Side-chain swaps in an antibody Fv against a cold-shock protein

The target was a cold-shock protein from Alphaproteobacteria: MAMGTVKWFNPTKGYGFIKPDDGGPDVFVHISAVEKAGHDNLAEGARISYEPKSGRSGKVSAEDLRIE

The starting Fv had a heavy chain (HC) and a light chain (LC), each numbered sequentially: VH: QVQLVQSGAEVKKPGASVKVSCKGSGYNFPDSTIHWVRQAPGQRLEWIGEIFALMTYTKYNQKFKGRVTLTVDISASTAYMELSSLRSEDTAVYYCARIDLRVGEDIWGQGTLVTVSS VL: DVVMTQSPLSLPVTPGEPASISCRSSQSLLYSNGKNGLNWYLQKPGQSPQLLIYGASNRASGVPDRFSGSGSGTDFTLKISRVEAEDVGVYYCMQSLHQPWTFGQGTKVEIK

This is the structural model for those sequences.
Amino acid sequence: MAMGTVKWFNPTKGYGFIKPDDGGPDVFVHISAVEKAGHDNLAEGARISYEPKSGRSGKVSAEDLRIE
Amino acid sequence: QVQLVQSGAEVKKPGASVKVSCKGSGYNFPDSTIHWVRQAPGQRLEWIGEIFALMTYTKYNQKFKGRVTLTVDISASTAYMELSSLRSEDTAVYYCARIDLRVGEDIWGQGTLVTVSS
Amino acid sequence: DVVMTQSPLSLPVTPGEPASISCRSSQSLLYSNGKNGLNWYLQKPGQSPQLLIYGASNRASGVPDRFSGSGSGTDFTLKISRVEAEDVGVYYCMQSLHQPWTFGQGTKVEIK
């Protein structure tokens, strides 16, 4: 489980990015994960915990979100 | 005009695989999510999964775990659904769709009939 | 998986009369912000599904105002105030809050 800050989220396009606290690359977040957490948007600057998941491309996505 | 055009009907034997294509036009394909949905004859619609093209982000209905693979070719603006180890109960019309329930927009492909018979 | 149950499954109607379809979910479809992940689709004969209602009560673009949706949580209703011949087809409720997305059995609306 990791912590970060929502960098931005575009609710119309259905994706955004989280800036991780550890200073690593921005973490992709898809509207599907947001909806599973019971939300339809993420506010810029919101504190968020998430489970980072690596895909086959090596890119990291945020799952199991908790907005603080 | 936004369109999704799917590949043609397929007839397969049990145990084979099928790969259905879904070519998009009229929108920015890389930052869109394509959903796949099927409908067996006389049955309800069934969600297979989704793929977000730019990040190759996928989610699957666990009913199909291990048998379905969703991919994209961004340069061709085309999404693919591959279903392996086909069974007779996989006979259905397979749809791709660009669905945005936040603003109430959806665009569906015309559907692809896949028939699995021995 | 969230089970979606529609009633009735068959709905013969006379043109010009109202129609009503109910949908019940096995789990709440209410987001934390008060919105609902409940949607209605129409599949006309020989066609792909088309979205009618999203978020329980919002009409999709181009959908006539004779279609309306209501409900919250686990109980939802689609109403057609005056059924027209072009409204025949199978209506599905679909929940989009929980993965996998799941659909109701469908309600076949036809002119009697």

All structures and changes in binding described here were computed, not measured.

In the first trial, HC Met55Ile weakened predicted binding to the target. The methionine, in CDR-H2, had rested against Phe28 and Lys59 on the target's strands. The variant could not be placed reliably, so its contacts were unknown, but a shorter, beta-branched side chain may have fitted that surface less well. The starting design remained the baseline.

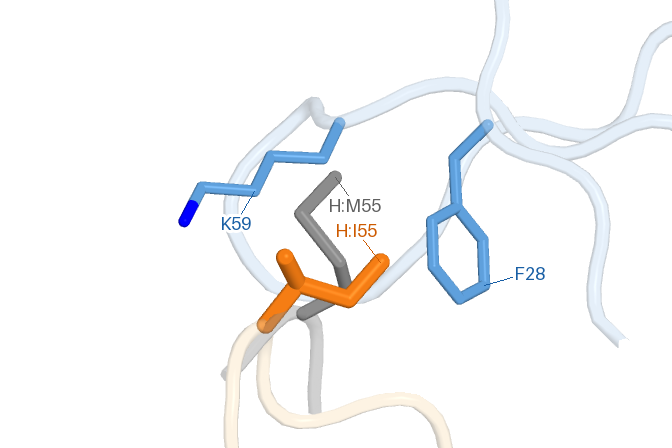
HC Met55Ile beside target Phe28 and Lys59, with the old side chain in gray, the new one in orange and target residues in blue. The close-ups each come from a single predicted structure, whose polar contacts are dashed; a bond that most other predictions lack is treated as absent in the text.

With HC Asp31Met, the antibody was expected to bind less strongly. This CDR-H1 aspartate had formed a salt bridge with target Lys13 and leaned on target Tyr15. No dependable structure emerged for the variant, though removing the lysine's charged partner was a plausible cost. The aspartate stayed.

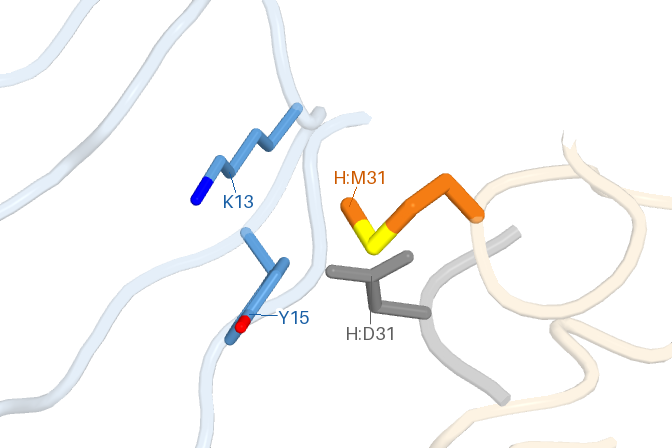
HC Asp31Met, shown with target Lys13 and Tyr15.

According to the prediction, the LC Leu30Met variant bound better than the baseline. Neither side chain at this CDR-L1 position made a lasting contact with the target, and elsewhere HC Arg102 lost both its packing against target Asp40 and its hydrogen bond to that residue's backbone. The contacts did not explain the gain. The swap became part of the baseline.

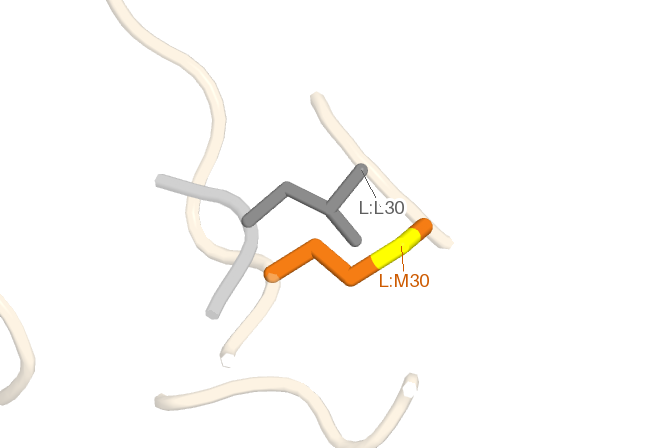
LC Leu30Met, with no target residue near enough to draw.

HC Glu105Gln strengthened modelled binding and was carried forward. This CDR-H3 residue had no steady hold on the target as either the acid or the amide. Since the swap removed a negative charge while keeping nearly the same shape, an effect on longer-range electrostatics or on the loop itself was possible, but no contact showed it.

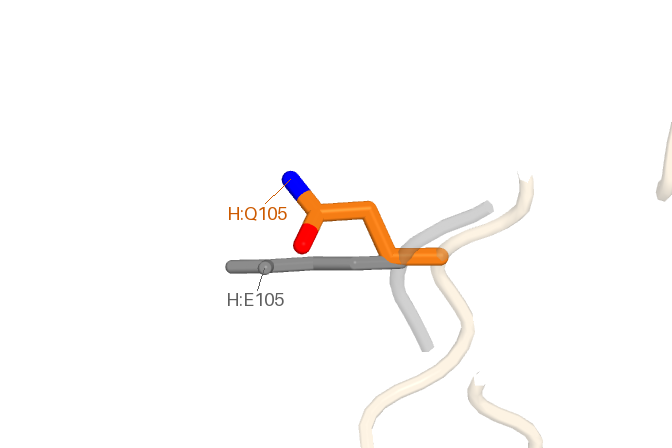
HC Glu105Gln, with no target residue within drawing range.

Once given LC Asn33Leu, the Fv was predicted to bind less strongly. The CDR-L1 asparagine had made a hydrogen bond to Asp40 in a target loop, whereas leucine, similar in size but nonpolar, found no stable partner. The heavy chain's contacts shifted too: target Ser32 exchanged its hydrogen bond with HC Glu50 for one with HC Tyr57, HC Asp31 came off target Tyr15, and HC Thr33 stopped packing against target His30. The missing bond to the carboxylate was the simplest explanation, and the swap was dropped.

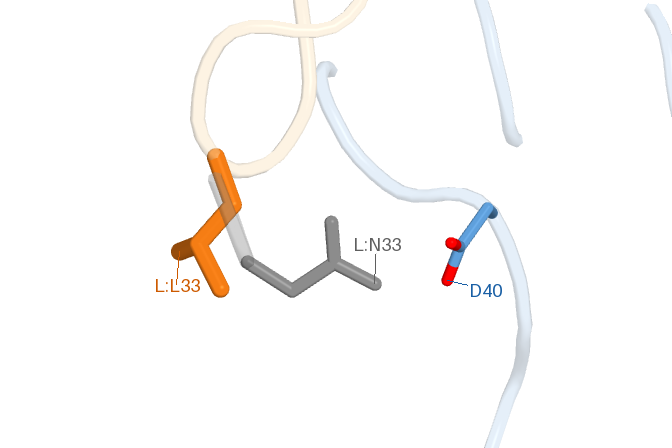
LC Asn33Leu, shown with target Asp40.

The calculation had the HC Asp100Glu variant binding far better than the baseline. Both acids, in CDR-H3, only grazed target Thr12, and the one change elsewhere was that HC Thr33 no longer packed against target His30. The extra methylene may have put the charge in a more favorable place, but the contacts did not account for so large a gain. This swap joined the previous two in the baseline.

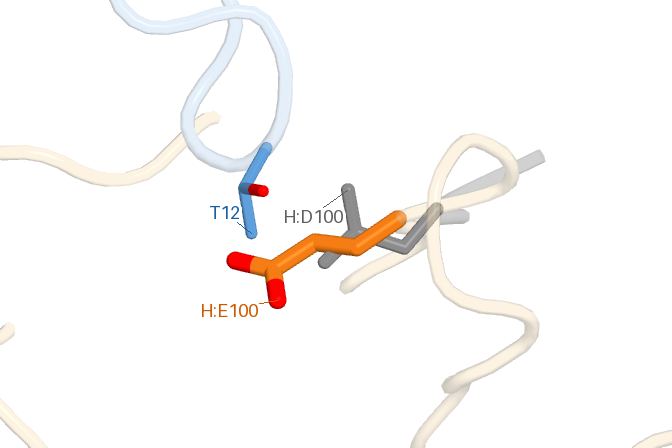
HC Asp100Glu next to target Thr12.

HC Arg102His lowered the predicted affinity. In the baseline, this CDR-H3 arginine lay against target Pro11. Histidine kept that contact, added packing with target Ile31 and made a hydrogen bond to the backbone of target Thr12. The added contacts did not bring a better outcome, and they left the loss unexplained. Arginine was retained.

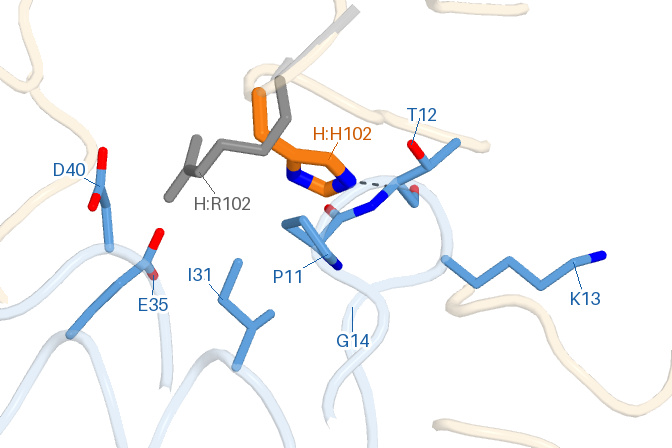
HC Arg102His among target residues including Pro11, Thr12 and Ile31.

Carrying LC Tyr31Glu, the antibody was expected to bind far less strongly. The CDR-L1 tyrosine had hydrogen-bonded to Glu35 on the target's helix and spread its ring across target Glu35, His39 and Asp40. Glutamate gave all this up and put a negative charge near target Asp40, so lost packing and repulsion probably acted together. HC Thr33 regained its packing with target His30, but LC Leu97 left target Glu35 and HC Leu54 lost its backbone hydrogen bond to target Lys59. The baseline stood.

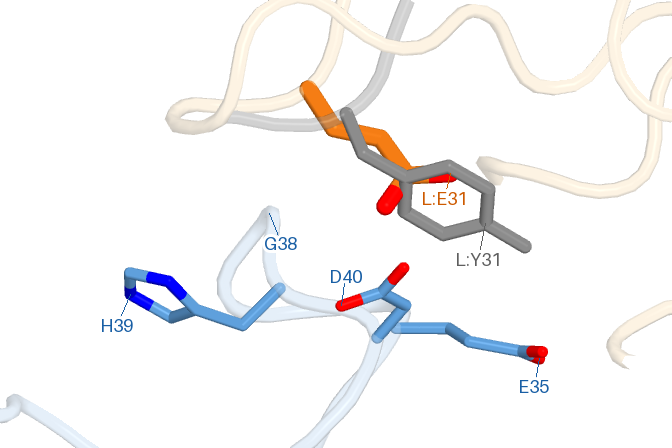
LC Tyr31Glu with target Glu35, Gly38, His39 and Asp40.

In the prediction, the LC Asn33Tyr variant bound far worse than the baseline. Like leucine, tyrosine lost the hydrogen bond to target Asp40 and made no persistent contact of its own. Its neighbors LC Tyr31 and Ser32 gained packing with target Gly38 and His39, respectively, while HC Asp31, Arg102 and Val103 lost theirs along the target loop from Pro11 to Lys13. The bulky ring may have shifted how the whole Fv sat. Asparagine stayed.

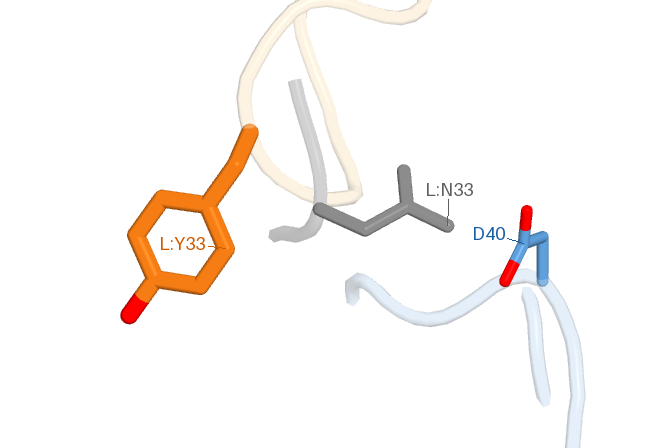
LC Asn33Tyr, shown with target Asp40.

HC Leu54Asp greatly weakened computed binding. The CDR-H2 leucine had hydrogen-bonded to target Lys59 through its backbone, and aspartate formed a salt bridge with that lysine instead. However, HC Met55 came away from target Phe28 and Lys59, and HC Tyr57 traded packing with target Ser61 for target Ser32. HC Thr56 now met target Phe28, and HC Thr58 bonded to target Arg56. The new ion pair apparently came at the price of a rearranged loop, and the swap was not kept.

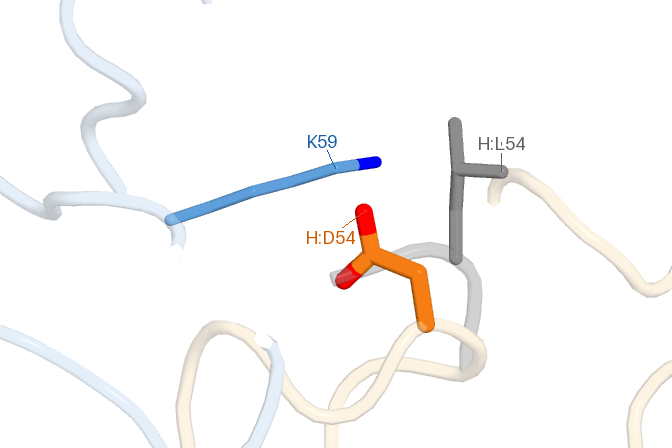
HC Leu54Asp beside target Lys59.

With LC Leu97Val, the Fv was predicted to bind about as strongly as before. The CDR-L3 leucine had pressed against target Glu35, which the shorter valine scarcely reached. Elsewhere, HC Glu100 gained a salt bridge with target Lys13, HC Arg98 brought a like charge near that lysine, and LC Lys35 lost its salt bridge with target Asp40. These changes may have roughly cancelled, and the baseline kept leucine.

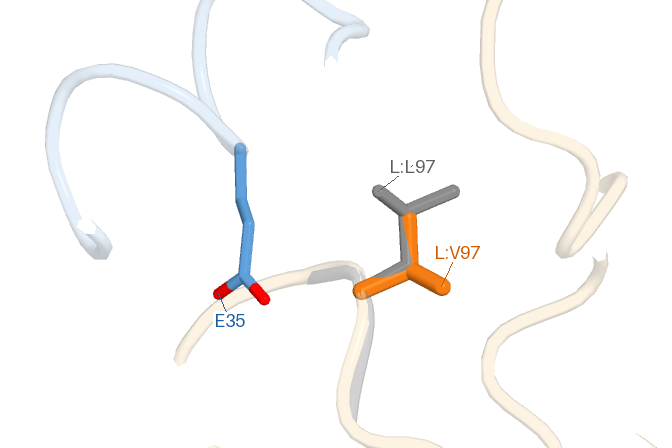
LC Leu97Val next to target Glu35.

As modelled, the HC Phe52Asp variant bound far worse than the baseline. This CDR-H2 phenylalanine had nestled against Tyr15, Phe28 and His30, an aromatic patch on the target's strands. The variant's geometry was too uncertain to interpret, but a small carboxylate, costly to strip of water, was presumably a poor substitute for a ring there. The swap was discarded.

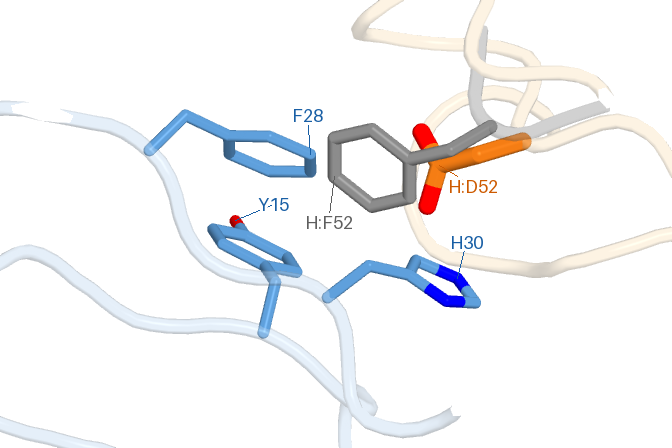
HC Phe52Asp with target Tyr15, Phe28 and His30.

HC Arg102Pro left predicted binding essentially unchanged. Proline only brushed target Pro11, where arginine had packed, and HC Arg98 came close to the like-charged target Lys13. This suggested that neither arginine's charge nor its reach was essential, and that histidine had suffered for some other reason. The baseline kept arginine.

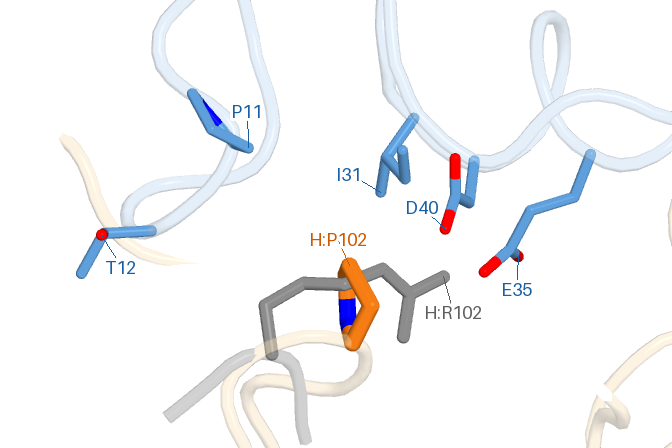
HC Arg102Pro among target residues including Pro11, Thr12 and Ile31.

After HC Phe52Val, the antibody was expected to bind far less strongly. Valine still touched target Tyr15 but not target Phe28 or His30. HC Thr33 moved its hydrogen bond from target His30 to the backbone of target Lys13, HC Glu50 lost its bond to target Ser32, and HC Asp31 came off target Tyr15, although HC Met55 picked up target Phe17. Taken with the aspartate result, this implied that the site needed the ring's breadth as well as its nonpolar character. Phenylalanine stayed.

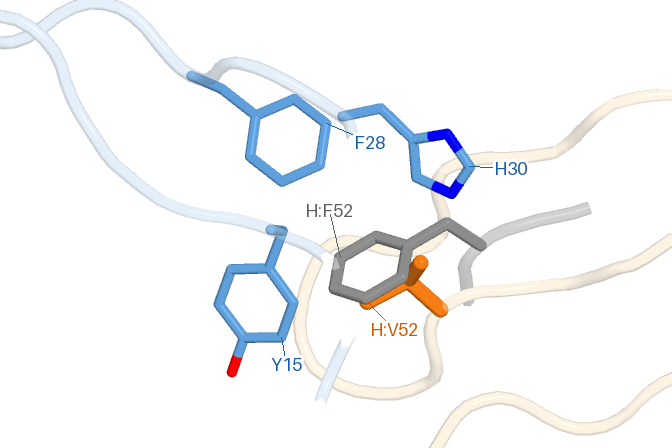
HC Phe52Val with target Tyr15, Phe28 and His30.

According to the prediction, the HC Tyr57Lys variant bound far worse than the baseline. The CDR-H2 tyrosine had lain against target Phe28, His30 and Ser61 and hydrogen-bonded to target Glu63. Lysine could in principle have paired with that glutamate, but the variant gave no trustworthy structure. Loss of the ring's packing was the likely cost, and the swap was dropped.

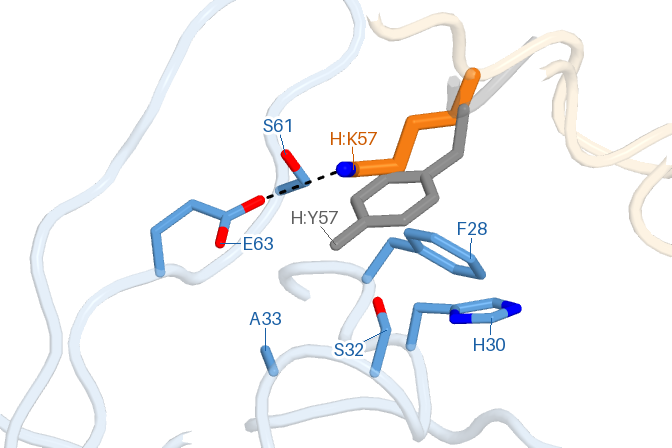
HC Tyr57Lys among target residues including Phe28, His30, Ser61 and Glu63.

The best design combined LC Leu30Met, HC Glu105Gln and HC Asp100Glu, had a confidently modelled interface, and was predicted to bind far better than the start: VH: QVQLVQSGAEVKKPGASVKVSCKGSGYNFPDSTIHWVRQAPGQRLEWIGEIFALMTYTKYNQKFKGRVTLTVDISASTAYMELSSLRSEDTAVYYCARIELRVGQDIWGQGTLVTVSS VL: DVVMTQSPLSLPVTPGEPASISCRSSQSLMYSNGKNGLNWYLQKPGQSPQLLIYGASNRASGVPDRFSGSGSGTDFTLKISRVEAEDVGVYYCMQSLHQPWTFGQGTKVEIK

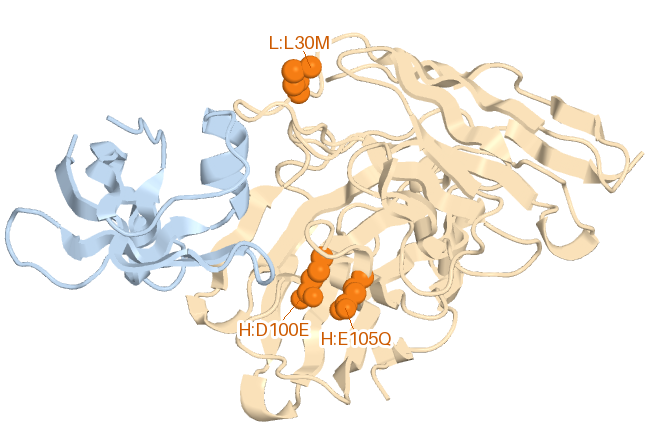
The final complex, with the target in pale blue, the binder in pale orange and side chains that differ from the start as orange spheres.

Against the target's strands, the predictions favored aromatic rings at HC 52 and 57 and a flexible methionine at HC 55, together covering target Tyr15, Phe28 and His30. Around that patch they favored an acid at HC 31 for target Lys13, a tyrosine at LC 31 across target Glu35, His39 and Asp40, and a small hydrogen-bond donor at LC 33 for target Asp40. Salt bridges from HC Lys59 to target Glu63 and from LC Lys35 to target Asp40 were also present, though neither lysine was varied.

The predicted gains came from positions with little or no direct contact: glutamate at HC 100 above all, then glutamine at HC 105 and methionine at LC 30. Valine was tolerated at LC 97, and proline, though not histidine, at HC 102. The predictions argued against replacing the rings, putting an acid at LC 31 near target Asp40, or introducing one at HC 54, where a new salt bridge came with the loss of neighboring packing.